# Mutations in a nanobody designed against a BrnT family toxin

The target was a bacterial BrnT family toxin.

Target sequence: MVKQHWIDHAIFKWDEAKAESNRRKHGVGFEQAVSAFDDPCALVRYDAAHSQEEDRFHLLGMVGTTLVLLVVFTEQDVIRIISARKATRQEVRYYERHR

Starting nanobody, numbered sequentially along the chain: QVQLVESGGGLVQAGGSLRLSCAASGRIDRRYTVGWFRQAPGKEREIVGAIILAIGLTYYADSVRGRVTISRDYAQNTVYLQMNSLKPEDTAVYYCAARDNSAFGGIPDPDAYDYWGQGTQVTVSS

The structures and effects described here are predictions from models and have not been checked by experiment.

## R31I

In the starting design, which served as the first reference, R31 of CDR1 lay against target Y46. The mutation R31I was predicted to diminish binding sharply, and the variant could not be placed reliably on the target. A short, branched side chain may be unable to reach along the tyrosine ring as arginine does.

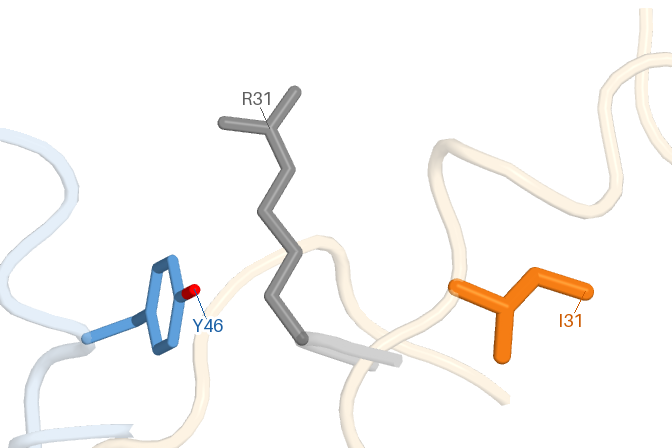
R31I near target Y46, with the variant laid onto the earlier pose (old side chain gray, new one orange, target residues blue). Throughout, dashed lines are the polar contacts of just the one model drawn; the discussion ignores those that don't recur across predictions.

## L57K

L57 of CDR2 made hydrophobic contacts with target I7 and I79. L57K scored about level with the reference and was not retained. The pose shifted, leaving the lysine only grazing target F37, D38, D39 and P40. Binder R30 traded its salt bridge with target D55 for contact with E75, binder I52 reached target V44, and binder I55 moved from target E75 to F37. Binder Y59 lost target W6. These gains and losses apparently balanced.

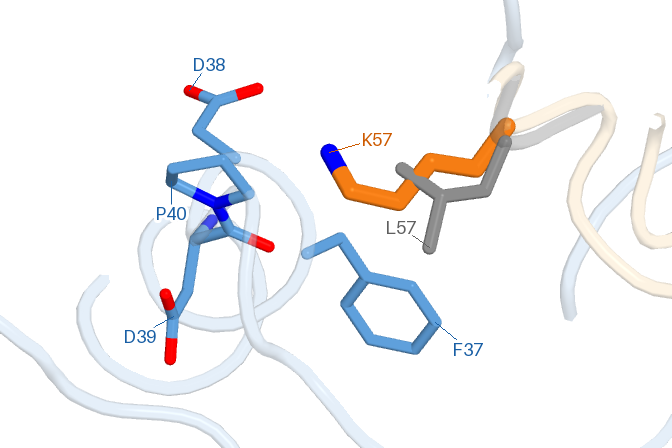
L57K beside target F37, D38, D39 and P40, with the old binder laid onto the new pose.

## R30N, R31V, N101F and G105L

Binder R30 formed a salt bridge with target D55, and R31 contacted target Y46. In CDR3, N101 and G105 made backbone-to-backbone hydrogen bonds with target Y46 and V44, respectively. Replacing all four was strongly disfavored by the calculation, and no dependable pose emerged. Lost CDR1 contacts or crowding by leucine at the backbone pairing could each have contributed.

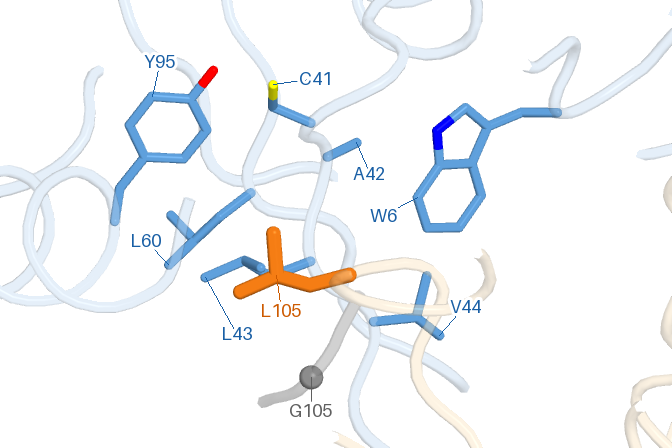
G105L among target W6, C41, A42, L43, V44, L60 and Y95, with the variant laid onto the earlier pose.

## G106S

G106 of CDR3 brushed target A42 and L43. G106S left predicted binding essentially unchanged and was not kept. Serine made the same marginal contacts, suggesting that a small side chain fitted but found no useful partner in this pose.

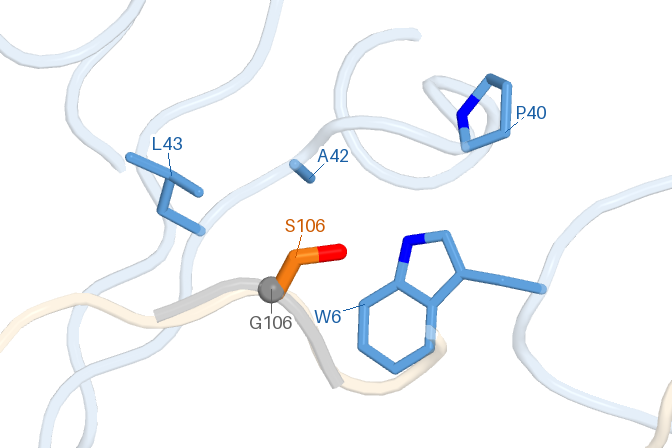
G106S near target W6, P40, A42 and L43.

## F104W

F104 of CDR3 sat among target L43, V44, R45, H58, L60, L70 and Y94, and its backbone hydrogen-bonded to Y94. F104W was comparable by the score, so the reference stood. Tryptophan kept the packing and added target L59, but lacked the hydrogen bond. Binder Y60 and N101 gained contacts with target D8 and F57, respectively. The largely hydrophobic pocket evidently accepted a bigger ring without net benefit.

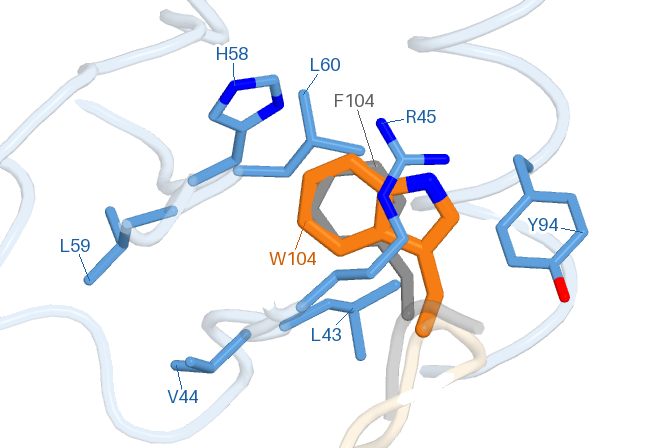
F104W among target L43, V44, R45, H58, L59, L60 and Y94.

## F104I

F104I placed a branched aliphatic residue where the binder's phenyl ring had occupied the pocket around target L43, L60 and Y94. The variant was predicted to bind far more weakly and had no well-defined pose. Hydrophobicity alone therefore seemed insufficient, and the pocket probably needed the reach and flat shape of a ring.

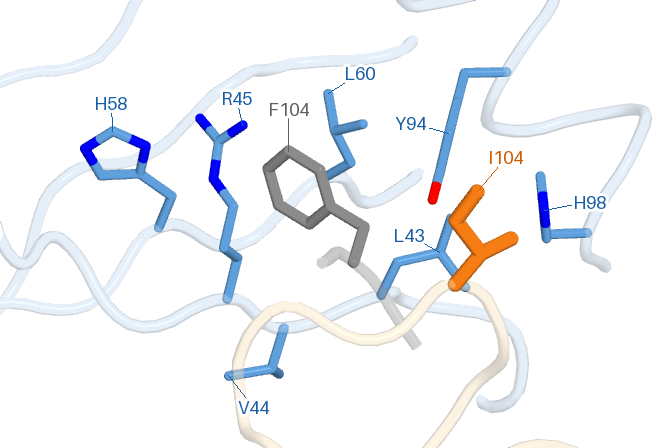
F104I near target L43, L60, Y94 and their neighbors, with the variant laid onto the earlier pose.

## F104Y and P108G

This variant added a hydroxyl to the binder's pocket-filling F104 and replaced P108, which lightly touched target P40. The calculation was indifferent to the pair, and neither mutation was retained. Tyrosine kept most of the pocket contacts but lost target L70 and the hydrogen bond to Y94. The glycine made no persistent contact, while binder Y60 gained target D8. An aromatic ring again appeared to be tolerated.

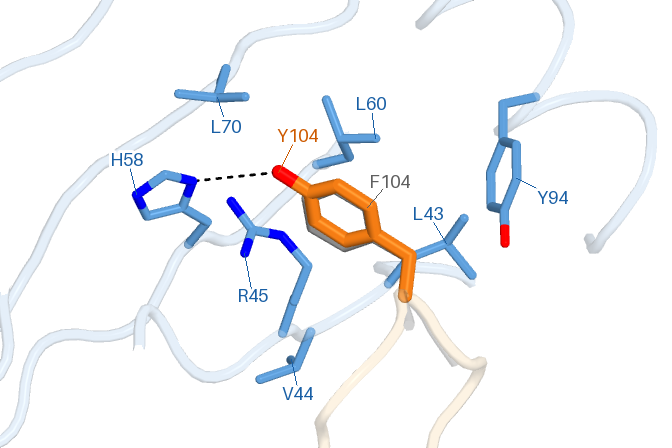
F104Y among target L43, V44, R45, H58, L60, L70 and Y94.

## G106I

G106I introduced a bulky side chain where the binder's glycine skirted target A42 and L43. It was inferior by the score, and its placement on the target was uncertain. Because serine had been tolerated, isoleucine probably exceeded the available room or restricted the loop's backbone.

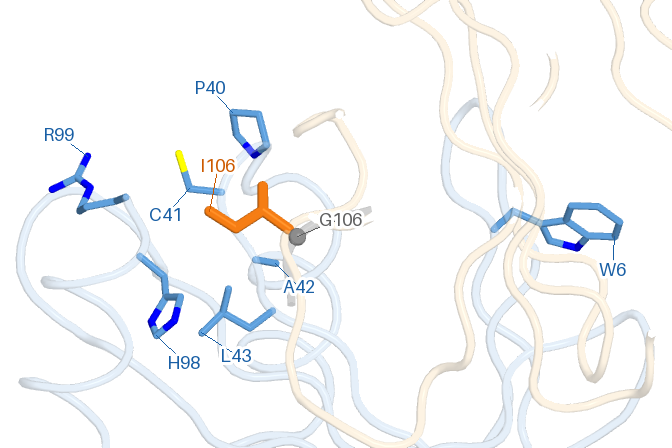
G106I near target W6, P40, C41, A42, L43, H98 and R99.

## A103E and F104E

Binder A103 lay at the fringe of target V44 and R45, next to F104 in its pocket. Changing both to glutamate was predicted to diminish binding greatly, and no reliable complex was obtained. Despite the nearby target R45, exchanging the ring for a charge among leucines was likely costly. The effect of A103E could not be separated.

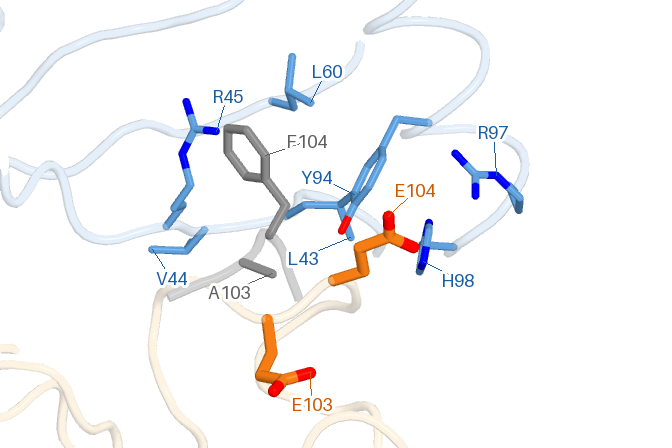
A103E and F104E near target L43, R45, Y94, R97 and their neighbors, with the variant laid onto the earlier pose.

## R30S, R99F, S102G and I107P

Binder R30 paired with target D55, and I107 rested on target W6. Binder R99 and S102 made only glancing contacts with target V44 and R45, respectively. The combined variant was far inferior by the score and lacked a trustworthy pose. Serine could not preserve the salt bridge, and glycine and proline may have reshaped CDR3, but no single cause was isolated.

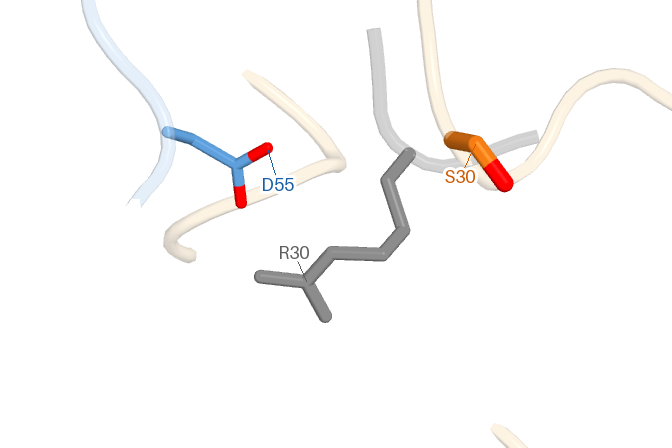
R30S near target D55, with the variant laid onto the earlier pose.

## I55H, S102G, F104V and P108N

I55 of CDR2 contacted target F57, F73 and E75, while binder F104 filled its pocket. Binder S102 and P108 lay loosely beside target R45 and P40, respectively. Together, the mutations were heavily disfavored by the calculation, which found no convincing pose. By analogy with F104I, valine may have left the pocket underfilled, although the other changes could also have mattered.

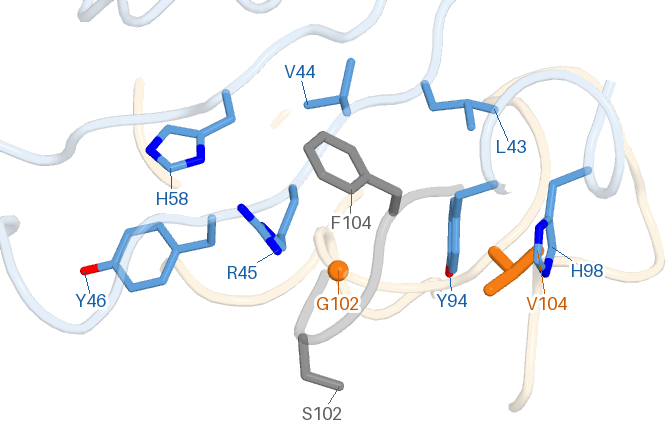
F104V and S102G near target L43, V44, R45, Y46 and Y94, with the variant laid onto the earlier pose.

## I52R, I55F, Y59F and F104Y

Binder I52 and I55 both lay against target F57, with I55 also reaching F73 and E75. Binder Y59 contacted target W6, and F104 occupied the pocket. This variant was predicted to bind much more weakly, and its pose was unresolved. Since F104Y had been tolerated alongside P108G, the CDR2 changes were the likelier cause, perhaps through added charge and bulk on a hydrophobic surface.

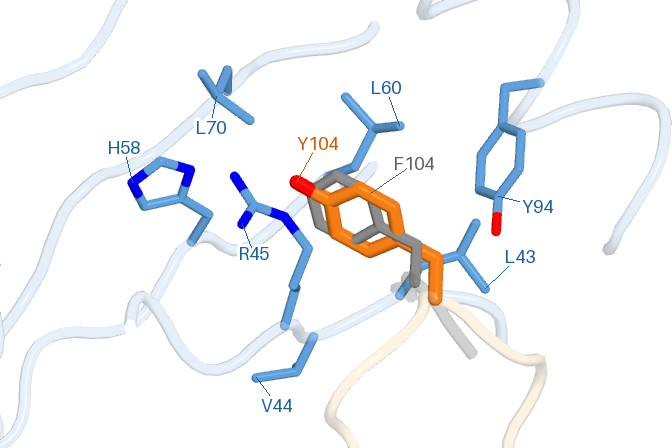
F104Y with target L43, V44, R45, H58, L60, L70 and Y94.

## R30K, L57K, Y59N and A103I

In the reference, binder R30 paired with target D55, L57 contacted target I7 and I79, Y59 lay on target W6, and A103 grazed target V44 and R45. The four mutations together were predicted to boost binding, and this variant became the reference.

The pose shifted. Binder K30 formed a salt bridge with target E75 and a hydrogen bond to the backbone of Q76. Binder K57 lay against target P40 and hydrogen-bonded to its backbone, whereas N59 and I103 remained peripheral. Binder I52 gained target V44, and I55 exchanged target E75 for F37 and V44. L57K alone had produced some of the same rearrangements without benefit, so the gain probably required at least one of the accompanying mutations.

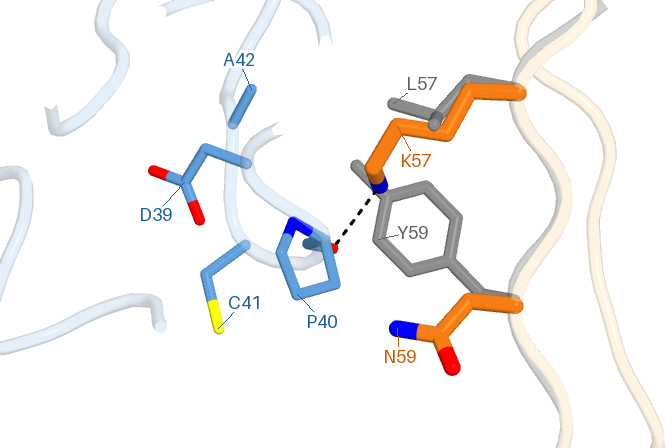
L57K and Y59N near target D39, P40, C41 and A42, with the old binder laid onto the new pose.

## A54V

In the new reference, A54 of CDR2 contacted target F57. A54V was superior by the score and was carried forward. Valine kept that contact and also reached target F73 and E75. Its extra methyl groups probably filled space against these strand residues that alanine had left open.

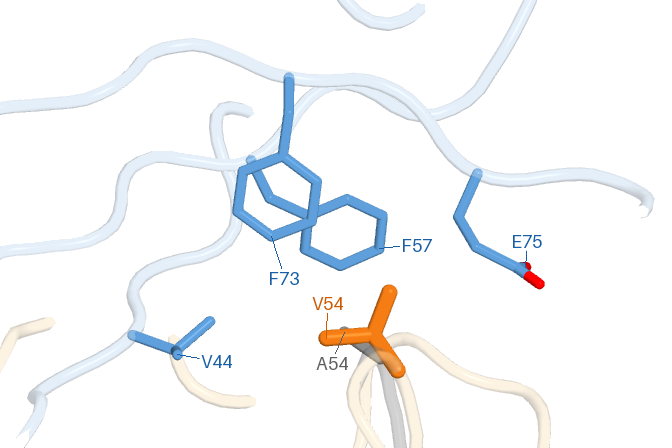
A54V beside target V44, F57, F73 and E75.

## G106S and P108Y

Binder G106 now lay just within reach of target H98, and P108 had no consistent partner. The double mutant was predicted to bind more tightly and became the reference. S106 contacted target H98 and Y108 contacted target P40, each also hydrogen-bonding to its partner's backbone. Binder I55 gained target I79, and binder K57 gained target H9 and D38. G106S had been neutral in the starting design, so the gain may have come from the tyrosine, from the serine's changed surroundings, or from both.

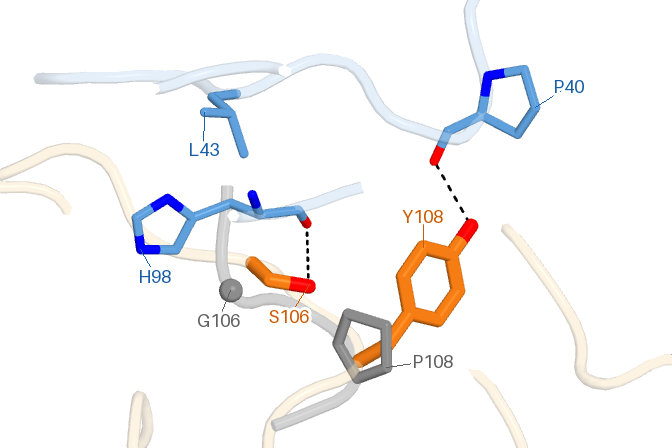
G106S and P108Y near target P40, L43 and H98, with the old binder laid onto the new pose.

## V54Y and I55H

Binder V54 lay against target F57, F73 and E75. Binder I55 contacted target F37, F73 and I79, and its backbone hydrogen-bonded to target H9. Mutating both was strongly disfavored by the calculation and left the binding mode undetermined. Tyrosine may have been too large, or histidine too polar, for a surface that had suited compact aliphatic residues.

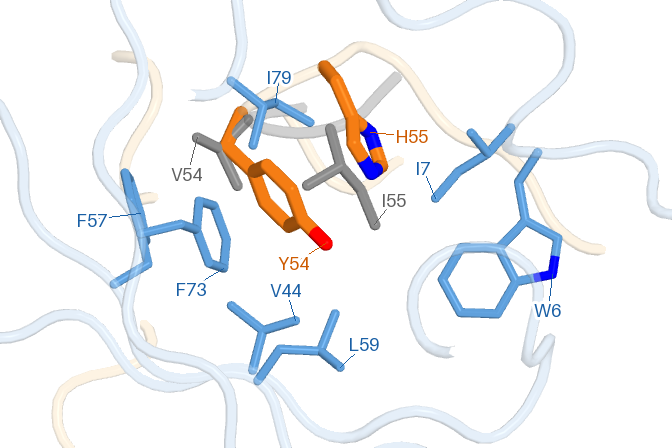
V54Y and I55H among target W6, I7, V44, F57, L59, F73 and I79.

## R31F and F104R

Binder R31 still contacted target Y46, and F104 still sat among target L43, V44, R45, H58, L60 and Y94. The two mutations were predicted to diminish binding severely, with no credible pose. Arginine would bring a positive charge into a mostly nonpolar pocket beside target R45, a plausible penalty. Replacing R31 had also been costly on its own, so either site could have been responsible.

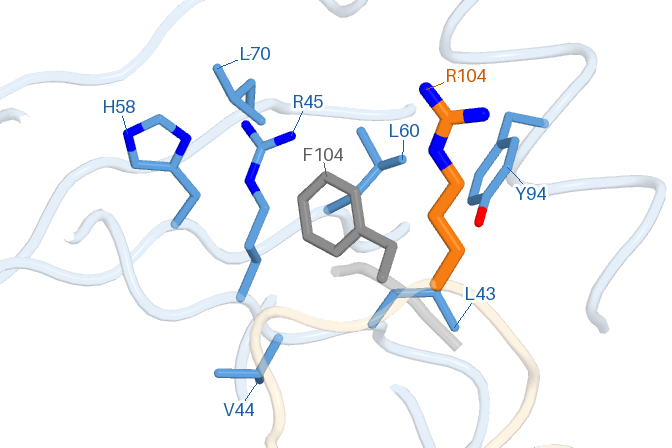
F104R among target L43, R45, L60, Y94 and their neighbors, with the variant laid onto the earlier pose.

## N101W and S102F

Binder N101 paired through its backbone with target Y46, and S102 brushed target R45 and Y46. The doubly aromatic variant was far inferior by the score. W101 kept the backbone bond and lay against target R45, which F102 only skimmed. Elsewhere, binder K57 lost its packing with target H9, and S106 with target H98. The large rings may have disturbed the wider fit, although these losses did not fully explain so large a drop.

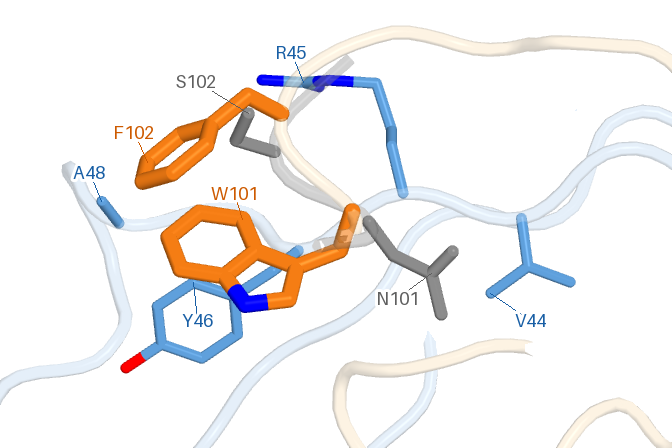
N101W and S102F near target V44, R45, Y46 and A48.

## G56N

G56 of CDR2 made only slight contact with target H9. G56N was favored by the calculation and was retained. Asparagine formed a hydrogen bond to the backbone of target H9, the likely source of the gain. It also tolerates backbone conformations typical of glycine, which may have helped preserve the loop.

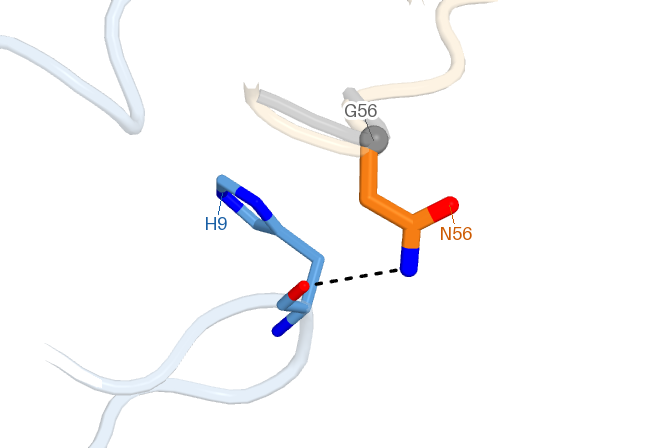
G56N beside target H9.

## The resulting design

The G56N variant was the best design overall. It was predicted to bind far more tightly than the starting nanobody, with a confidently modelled interface, and carried R30K, A54V, G56N, L57K, Y59N, A103I, G106S and P108Y.

Final sequence: QVQLVESGGGLVQAGGSLRLSCAASGRIDKRYTVGWFRQAPGKEREIVGAIILVINKTNYADSVRGRVTISRDYAQNTVYLQMNSLKPEDTAVYYCAARDNSIFGSIYDPDAYDYWGQGTQVTVSS

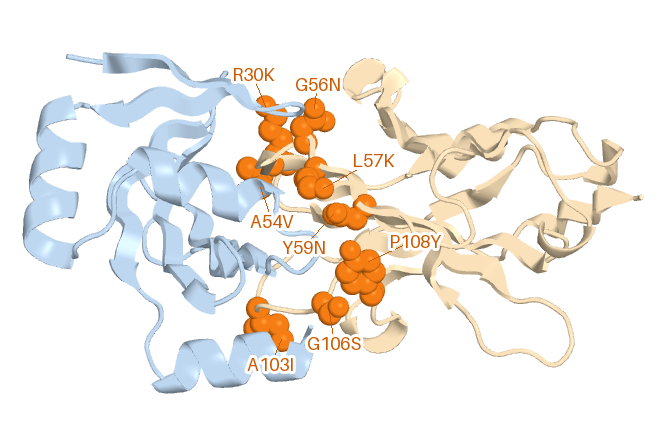
The whole final complex, with the target pale blue, the binder pale orange and the side chains that differ from the start as orange spheres.

## What the predictions favored against this target

The predictions favored an aromatic residue at binder position 104, in the pocket formed by target L43, V44, R45, H58, L60 and Y94. Phenylalanine sufficed, and tryptophan or tyrosine offered no evident advantage. Nearby, the backbone of binder N101 paired with target Y46, while binder R31 lay against target Y46 and F57.

In CDR2, the calculation favored compact hydrophobic side chains. Binder I52, V54 and I55 together covered target F37, V44, F57, F73, E75 and I79, and the modest step from alanine to valine was beneficial by itself.

Around these patches, the favored designs bonded to the target's backbone: binder N56 to H9, S106 to H98, and Y108 to P40. Binder K30 paired with target E75, K57 lay against target H9 and D38, and N59 against target P40. Of these six positions, only N56 was shown to help as a single mutation.

The predictions argued against isoleucine at binder positions 31, 104 and 106. With less certainty, because the mutations came in groups, they also disfavored valine or a charged residue at 104, large rings at 101 and 102, and aromatic or charged replacements at 52, 54 and 55.